Designing a nanobody against FlhD

The target was the flagellar transcriptional regulator FlhD from Burkholderia mallei: MSATSEMLAEINEVNLSYLLLAQRLLREDKAMGMFRMGISEELADVLVNLTLAQTVKLAASNQMLCRFRFDDHALLSSLADKGRSSAVSHAHSAILMAGQPVESLR

The starting binder was a nanobody of 118 residues: ELQLVESGGGLVQAGGSLTVSCAASGFTLRYYWMHWSRQAPGKERELVATISAGSRILYADTVKGRFTISRDNAKNTLYLQMNSLKPEDTAMYYCARESPGLGEKTYWGQGTQVTVSG

Predicted starting complex, target first:
């Protein structure tokens, strides 16, 4: 078993955990689940309605299904106390960047 | 020479129990996501139990509490213990291996018939 194969198996396990958690959150409270997962209602409806077979097939991908919610290095650097002009401005930018639909990259 | 060979199917009375087995060859079962699916005549194939490479186990709601998936890594064999069987559990039961990666296919055995008379 190569190190690459082990890493792919780890990606599959993270994907499974992500999908199962998303389904549980959305089934308990859809609006709160969407908020915590940072996903649209359209995607939430797809995820909550996945069959077990579909969930397993999707989790077996060789790519991470989840993505980092914020793309703001300055905001993350300020958590390490490295000073910046405005954390609010950078958080606003990260929210805008995180809002871009991944689907538009098809 | 990847092979999945199911066995142990048969006729069982409602309320009874049955264990089906899947002997794997050509790969090491513990490294792969494995599942059992079933298909009744005229119905869509349904995944009923799965065990991940990390030993995470999931069941379809229709069998939860009645079916138990397990594997024996020394024998390279996957099992499905079915208890409290109902006529609606009648189906061809298939062992399957998922392959990680884009475009990789599911590998299926030929199946073993389970018939529950009621």
């Amino acid at each position: 078993m190569s190190a690459t194969s082990e890493m792919l198996a780890e990606i599959n396990e993270v994907n499974l955990s992500y999908l199962l958690l998303a389904q549980r959150l959305l089934r308990e409270d859809k609006a709160m689940g969407m908020f915590r997962m940072g996903i649209s209602e359209e995607l939430a409806d797809v995820l909550v309605n996945l069959t077990l077979a579909q969930t397993v097939k999707l989790a077996a991908s060789n790519q991470m299904l989840c993505r980092f919610r914020f793309d703001d290095h300055a905001l993350l650097s300020s958590l390490a106390d490295k000073g910046r002009s405005s954390a609010v401005s950078h958080a606003h930018s990260a929210i805008l960047m995180a809002g871009q639909p991944v689907e538009s990259l098809r | 020479e990847l092979q999945l060979v199911e066995s142990g199917g048969g006729l069982v009375q409602a309320g009874g129990s049955l264990t089906v087995s899947c002997a794997a060859s050509g790969f090491t079962l513990r490294y792969y996501w494995m599942h059992w699916s079933r298909q009744a005549p005229g119905k869509e194939r349904e995944l009923v139990a799965t065990i991940s490479a990390g030993s995470r186990i999931l069941y379809a709601d229709t069998v939860k509490g009645r079916f138990t998936i397990s594997r024996d890594n020394a024998k390279n064999t996957l099992y499905l213990q079915m208890n409290s069987l109902k006529p609606e559990d009648t189906a061809m039961y298939y062992c399957a291996r998922e392959s990680p990666g884009l475009g990789e296919k599911t590998y299926w055995g030929q199946g073993t018939q389970v018939t529950v008379s009621g």

The site on FlhD took in two helical stretches, one bearing Ala9, Asn12, Glu13, Leu16 and Leu20, the other Leu52, Val56 and Lys57, followed by a loop at Ala60 to Asn62. Numbering is sequential along each chain and follows no antibody scheme. All structures were computed, so every binding effect is a prediction rather than a measurement.

Step 1 combined p.Ala53Ser in the binder's CDR2 loop with p.Pro100Ile and p.Lys105Pro in CDR3. Carrying these mutations, the binder was predicted to bind like the starting design, which remained the running best. Neither could be placed on FlhD with confidence.

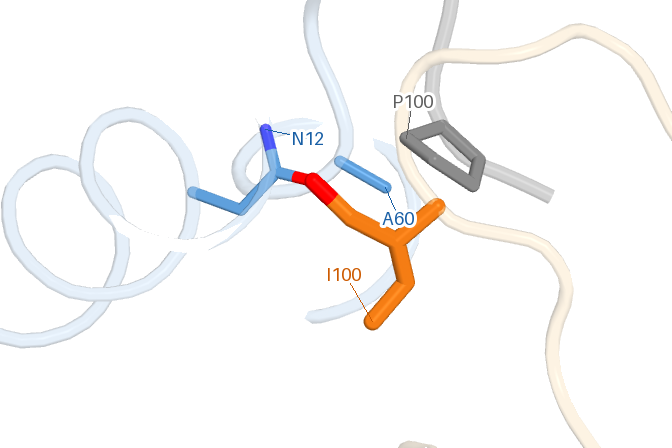
The binder's p.Pro100Ile, with the old side chain in gray, the new one in orange, and target Asn12 and Ala60 in blue. Each close-up shows one of several predicted models, with close polar atoms joined by dashes; only those that persist from model to model count as bonds in the text.

In step 2, predicted affinity following p.Tyr31Leu in CDR1 was maintained, and the running best stood. Exchanging an aromatic ring for a branched aliphatic group left the binding mode unresolved.

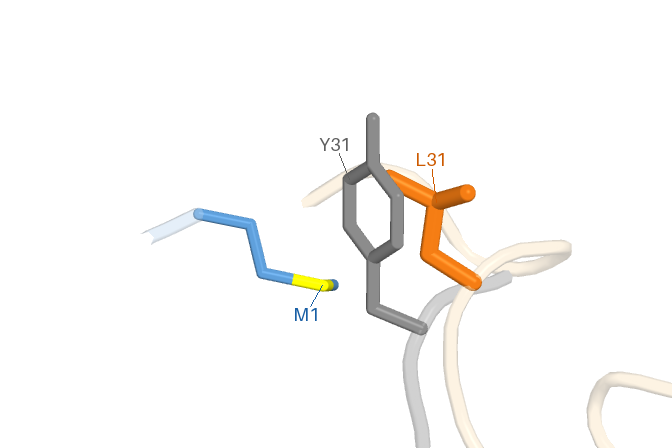
The binder's p.Tyr31Leu, with target Met1.

Step 3 brought p.Ala53His and p.Leu58Trp in CDR2 and p.Pro100Asp in CDR3. With these, the binder was expected to grip the target worse. The set added bulk and a negative charge, but without a dependable pose I could not blame either.

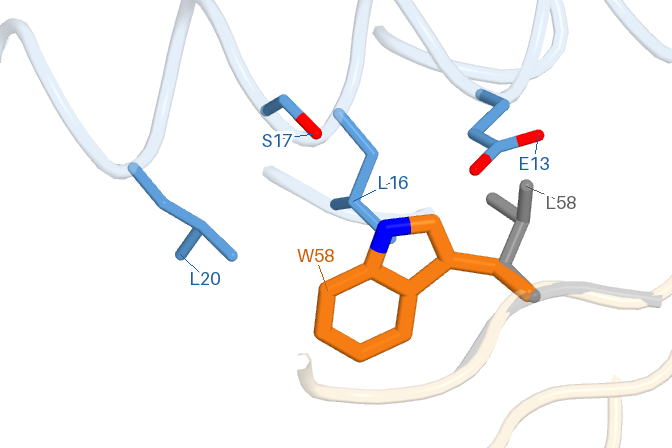
The p.Leu58Trp mutation, with the old binder laid onto the new pose, and target Glu13, Leu16, Ser17 and Leu20.

In step 4, p.Ser52Lys in CDR2 with p.Gly101Ser in CDR3 appeared to compromise predicted binding. Both enlarged small residues, though the complex was too uncertain to show whether that mattered.

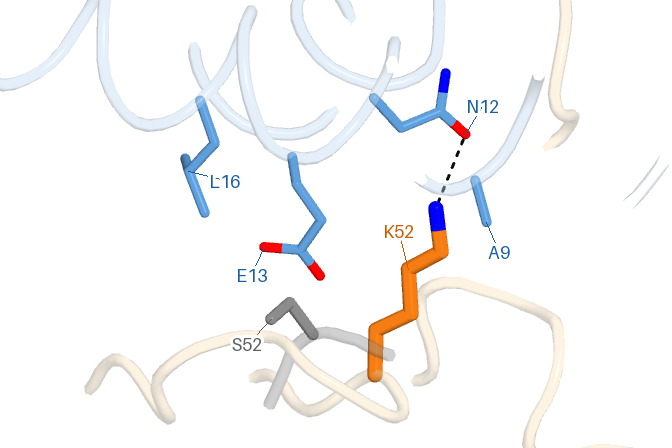
The binder's p.Ser52Lys, with target Ala9, Asn12, Glu13 and Leu16.

Step 5 put a mutation in each CDR. Carrying p.Tyr31Trp, p.Arg56Asn and p.Glu104Gln, the binder was predicted to bind worse than the running best, still the starting design. Again there were no trustworthy contacts to explain it.

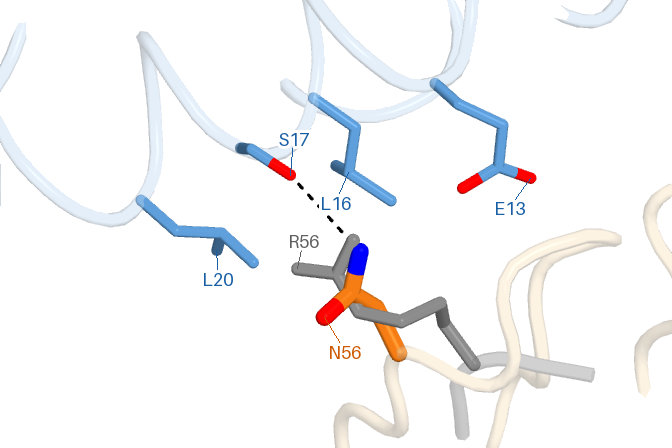
The binder's p.Arg56Asn, with target Glu13, Leu16, Ser17 and Leu20.

In step 6, computed affinity following p.Trp33Phe in CDR1 increased, giving a new running best. A credible pose emerged, with the phenyl ring lying against target Asn12, Leu16, Val56, Ala59 and Ala60 and so bridging both helical stretches. My inference was that this largely nonpolar spot accommodated a single ring more readily than the wider indole.

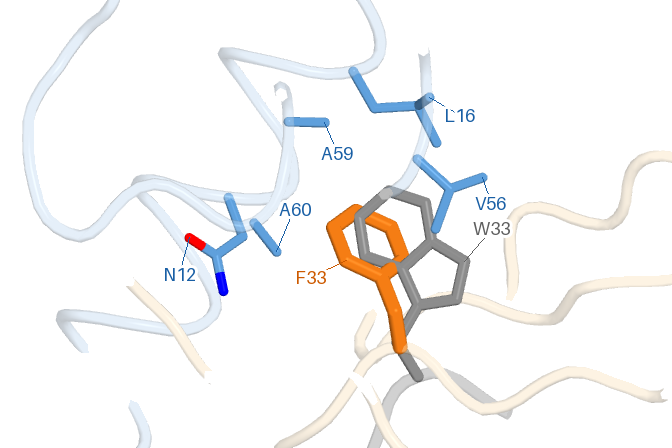
The binder's p.Trp33Phe, with target Asn12, Leu16, Val56, Ala59 and Ala60.

With p.Ala53Ser, p.Pro100Val and p.Thr106Asp in step 7, the modelled binder gripped the target better, and all three were carried forward. Binder Ala53 had only grazed target Ala9 and Glu13, whereas serine settled against Ala9 and hydrogen-bonded to its backbone. Valine rested on target Asn62, which proline had merely brushed. Aspartate turned threonine's hydrogen bond to target Lys57 into a salt bridge, pairing opposite charges. Binder His35 and Glu98 also gained packing against target Val56 and Lys57, respectively. Any of the mutations could have contributed.

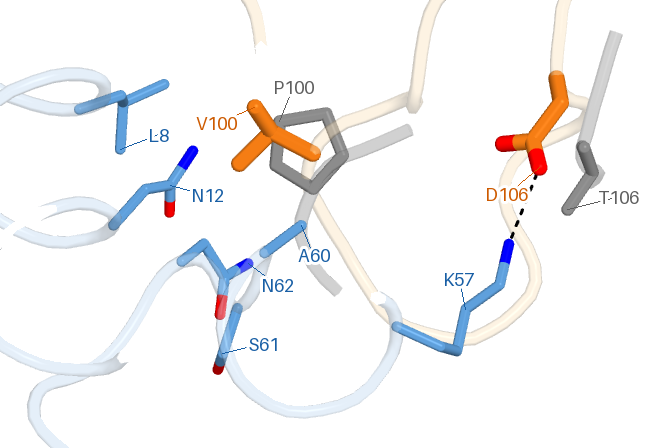
The binder's p.Pro100Val and p.Thr106Asp, with target Leu8, Asn12, Lys57, Ala60, Ser61 and Asn62.

In step 8, p.Asp106Gln appeared neutral for predicted binding and was not kept. The salt bridge to target Lys57 vanished, and glutamine found no lasting partner. Binder Leu58 left target Leu16, while binder Tyr31 picked up target Ser2 and Ala9, and binder Val100 reached target Ser61. Either those gains compensated or the bridge was worth little.

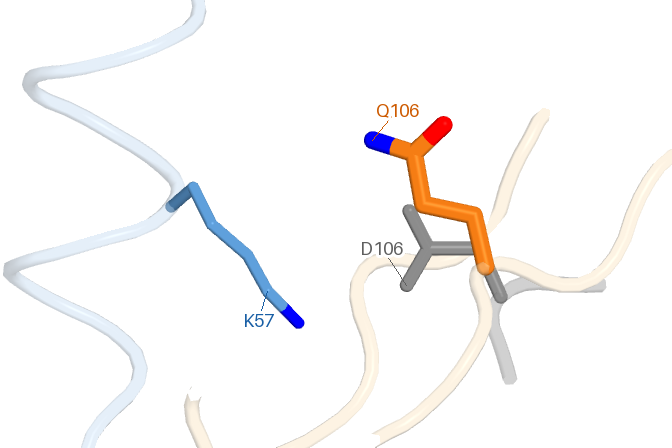
The binder's p.Asp106Gln, with target Lys57.

Carrying p.Phe33Met, p.Leu58Val and p.Val100Tyr in step 9, the binder was predicted to bind worse than the running best. Methionine held target Leu16 and Val56 but lost the ring's reach to Asn12, Ala59 and Ala60. The shorter valine kept target Leu20 and Leu52 but missed Leu16, and tyrosine lay on target Leu8, Ala9 and Asn12 instead of Asn62. Binder Arg56 gained a salt bridge to target Glu13, while binder Ser53 lost its bond to target Ala9. Thinner central packing was a plausible cause, though no mutation was isolated.

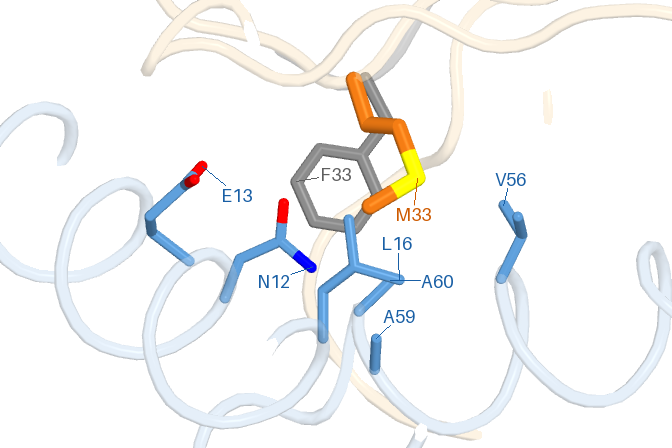
The binder's p.Phe33Met, with target Asn12, Glu13, Leu16, Val56, Ala59 and Ala60.

In step 10, predicted affinity following p.Tyr31Asn decreased relative to the running best. Tyrosine had leaned on target Glu6, and asparagine met Met1 instead. Binder Phe33 gained contact with target Glu13, but binder Ser53 lost its bond to the target Ala9 backbone. A larger side chain may have seated better against this helix, which would fit leucine being tolerated earlier, albeit in an uncertain pose.

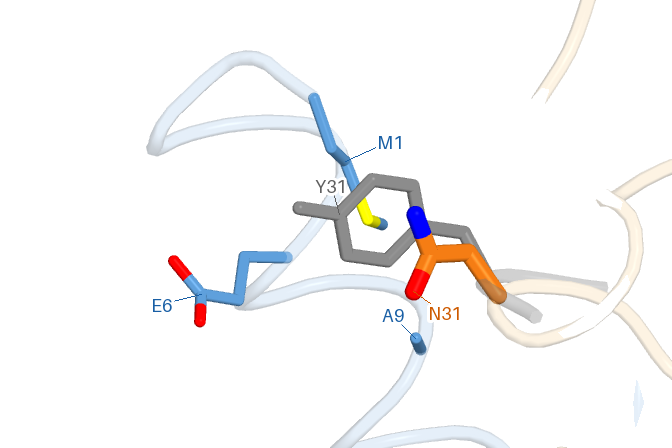
The binder's p.Tyr31Asn, with target Met1, Glu6 and Ala9.

With p.Glu98Gln in CDR3, the binder of step 11 was expected to grip the target about the same, and the running best stood. The neutral amide gave up the salt bridge to target Lys57 and the contact with Val56, yet still lay against Lys57 and Ala60. New packing by binder Tyr31 and Val100 may have offset this, even as binder Phe33 slipped off target Ala60.

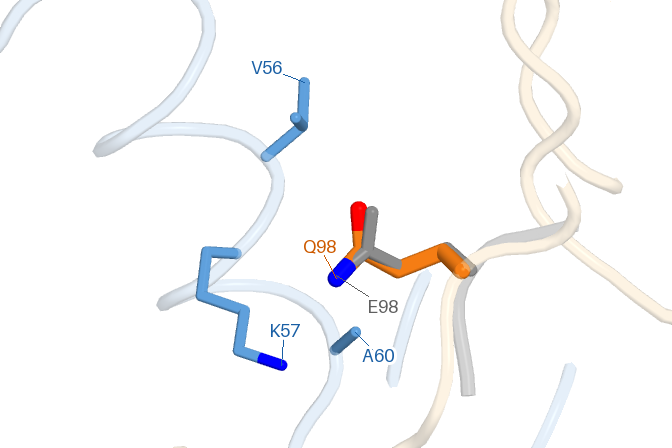
The binder's p.Glu98Gln, with target Val56, Lys57 and Ala60.

In step 12, p.Ser99Gly with p.Glu104Ala in CDR3 appeared to boost predicted binding slightly, and both were kept. Glycine skimmed target Ala60 just as serine had, and alanine came lightly against target Lys57, where glutamate had made no stable contact. Such marginal contacts did not explain the gain.

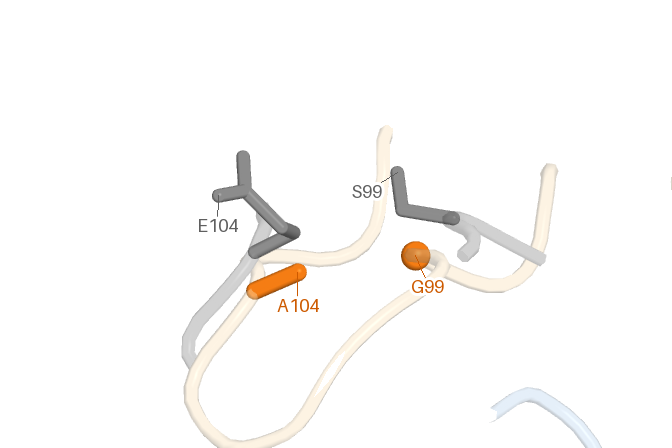
The binder's p.Ser99Gly and p.Glu104Ala, with no target residue near enough to draw.

Step 13 changed CDR2. Carrying p.Ser55Gly, p.Arg56Ile and p.Ile57Thr, the binder was predicted to bind better than the running best, and replaced it. Arginine had stretched over target Leu16 and Leu20 and hydrogen-bonded to Ser17; isoleucine kept only Leu16, a natural hydrophobic partner. Glycine just reached target Glu13, where serine had made no steady contact, and binder position 57 stayed out of the interface. Binder Ser53 traded packing on target Ala9 for a hydrogen bond from its own backbone to Glu13. Perhaps the loop fitted that carboxylate better, but the credit belonged to the set.

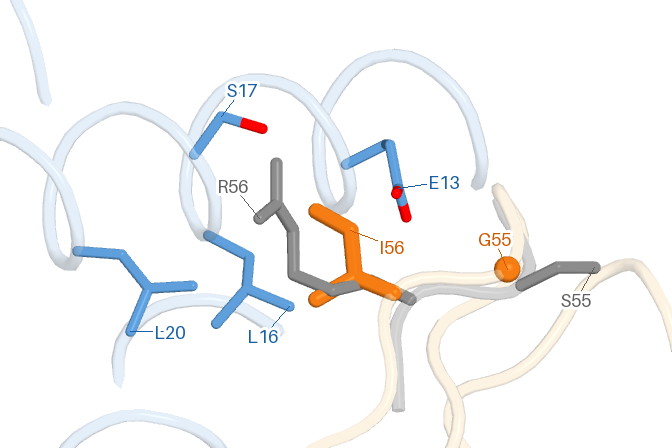
The binder's p.Arg56Ile and p.Ser55Gly, with target Glu13, Leu16, Ser17 and Leu20.

In step 14, computed affinity following p.Thr57Leu, p.Glu98Gln and p.Gly103Asp was maintained, and none was kept. Binder positions 57 and 103 had no steady partner before or after. Glutamine lay on target Ala60 rather than Val56 and Lys57, and that lysine lost its salt bridges to binder positions 98 and 106. Meanwhile binder Thr28 and Tyr31 met target Met1, and the binder's Gly55 backbone bonded to target Arg106. Charge pairing at target Lys57 again looked replaceable.

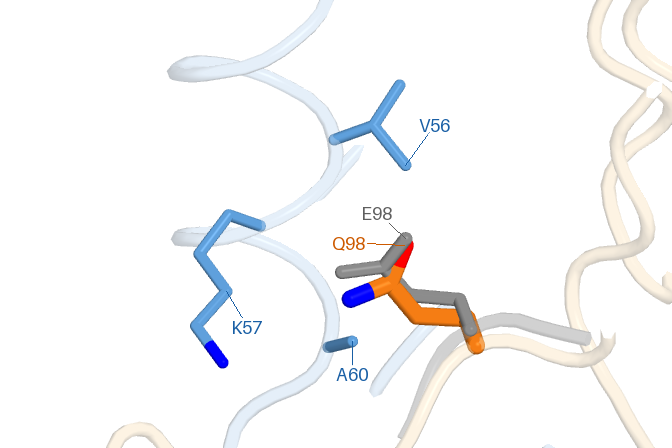
The binder's p.Glu98Gln, with target Val56, Lys57 and Ala60.

With p.Gly103Asp alone in step 15, the modelled binder gripped the target about the same, leaving the running best unchanged. Neither residue engaged FlhD, so the charge presumably had nothing to act on. A new hydrogen bond from binder Tyr31 to target Ser2 and packing of binder Val100 on target Ser61 brought no evident benefit.

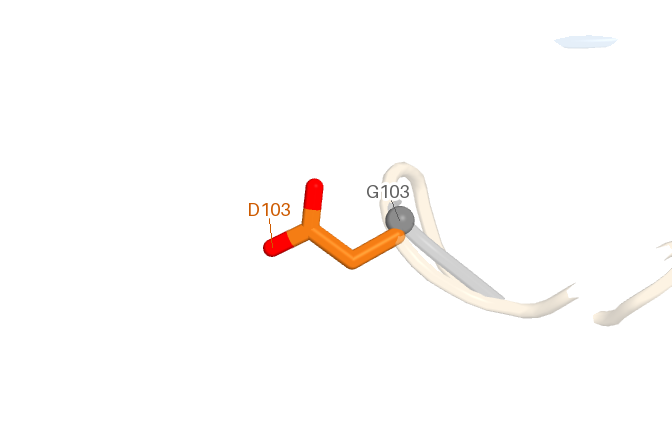
The binder's p.Gly103Asp, with no target residue near enough to draw.

In step 16, p.Glu98Trp with p.Gly101Tyr appeared to compromise predicted binding. Tryptophan covered target Ala53, Val56 and Lys57 without the salt bridge, and tyrosine preserved glycine's backbone-to-backbone bond with target Ala60. Despite some new contacts elsewhere, binder Phe33 came off target Val56 and the binder's Ser53 backbone let go of target Glu13. Since removing the charge at binder position 98 had been tolerated, I suspected the bulk of one or both new side chains.

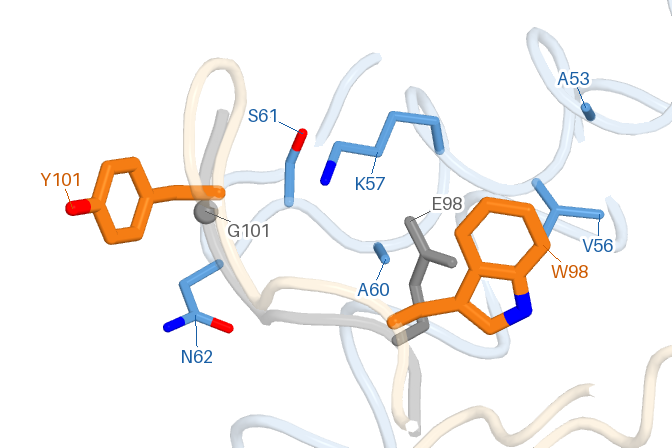
The binder's p.Glu98Trp and p.Gly101Tyr, with target Ala53, Val56, Lys57, Ala60, Ser61 and Asn62.

Carrying p.Asp106Asn in step 17, the binder was predicted to bind slightly better than the running best, and the mutation was kept. A hydrogen bond replaced the salt bridge to target Lys57, which also gained a bond to the backbone of binder Ala104. The short amide may have met the lysine more comfortably than the longer glutamine of step 8, although the backgrounds differed.

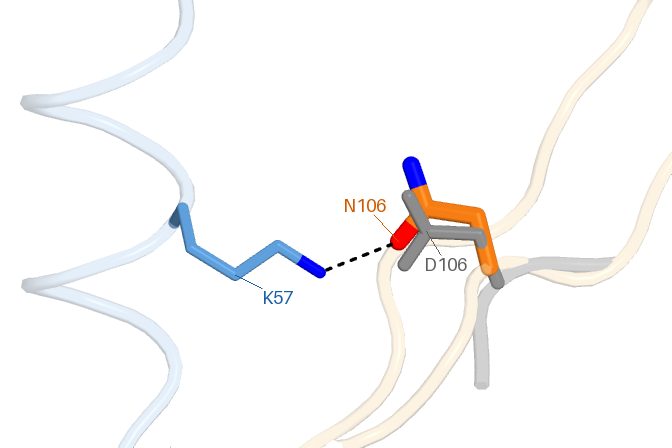
The binder's p.Asp106Asn, with target Lys57.

In step 18, predicted affinity following p.Glu98Gln increased slightly, giving a new running best. Glutamine kept target Ala60 but gave up Val56 and Lys57, salt bridge included. Binder Val100 gained target Ser61, while binder Thr50 left target Val56 and the binder's Ser53 side chain lost its bonds to target Ala9 and Glu13. These contacts did not explain the gain. An amide may have been cheaper to shield from water than a carboxylate, but the same mutation was neutral in step 11, so any advantage seemed to depend on context.

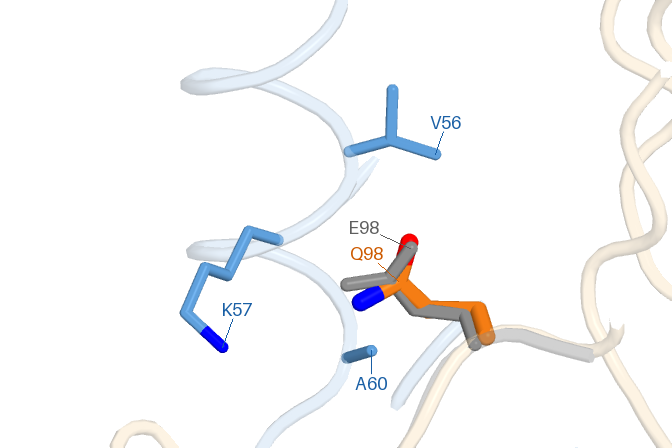
The binder's p.Glu98Gln, with target Val56, Lys57 and Ala60.

That design was the overall best, predicted to bind far better than the start, with a moderately confident interface. Relative to the start it carried p.Trp33Phe, p.Ala53Ser, p.Ser55Gly, p.Arg56Ile, p.Ile57Thr, p.Glu98Gln, p.Ser99Gly, p.Pro100Val, p.Glu104Ala and p.Thr106Asn.

Its sequence was: ELQLVESGGGLVQAGGSLTVSCAASGFTLRYYFMHWSRQAPGKERELVATISSGGITLYADTVKGRFTISRDNAKNTLYLQMNSLKPEDTAMYYCARQGVGLGAKNYWGQGTQVTVSG

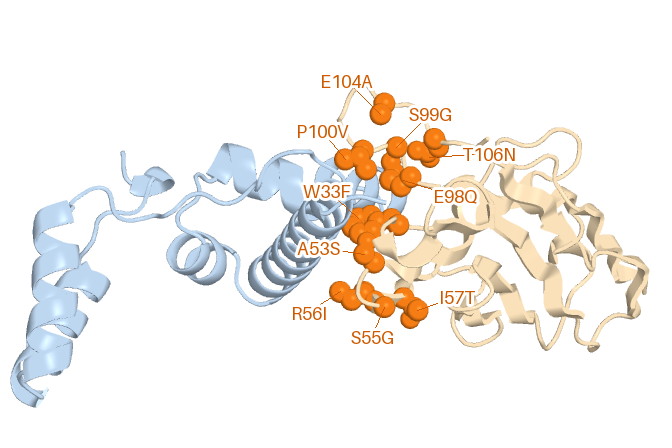
The whole final complex, with the target in pale blue, the binder in pale orange and the side chains that differ from the start as orange spheres.

For this face of FlhD, the predictions favored a hydrophobic center built on phenylalanine at binder position 33, the clearest single gain, set against target Asn12, Leu16, Ala59 and Ala60. Around it, the binder's aliphatic Leu47, Ile56 and Leu58 together covered target Leu16, Leu20 and Leu52, and binder His35 met target Val56. At binder position 31 they preferred tyrosine to asparagine, lying along target Met1, Glu6 and Ala9.

For the target's charges, the predictions favored neutral hydrogen bonding. Small binder residues, Ser52, Ser53 and Gly54, held target Glu13, while the backbones of binder Leu102 and Ala104 held target Lys57. Binder Val100 and Gly101 engaged the target's loop at Ser61 and Ala60, and glutamine at binder position 98 and asparagine at 106 had a slight edge over the acids. Salt bridges to target Lys57 appeared dispensable. The things to avoid, on the weaker evidence of combined mutations, were thinning the packing at binder positions 33 and 58 and loading positions 98, 100 and 101 with large aromatics.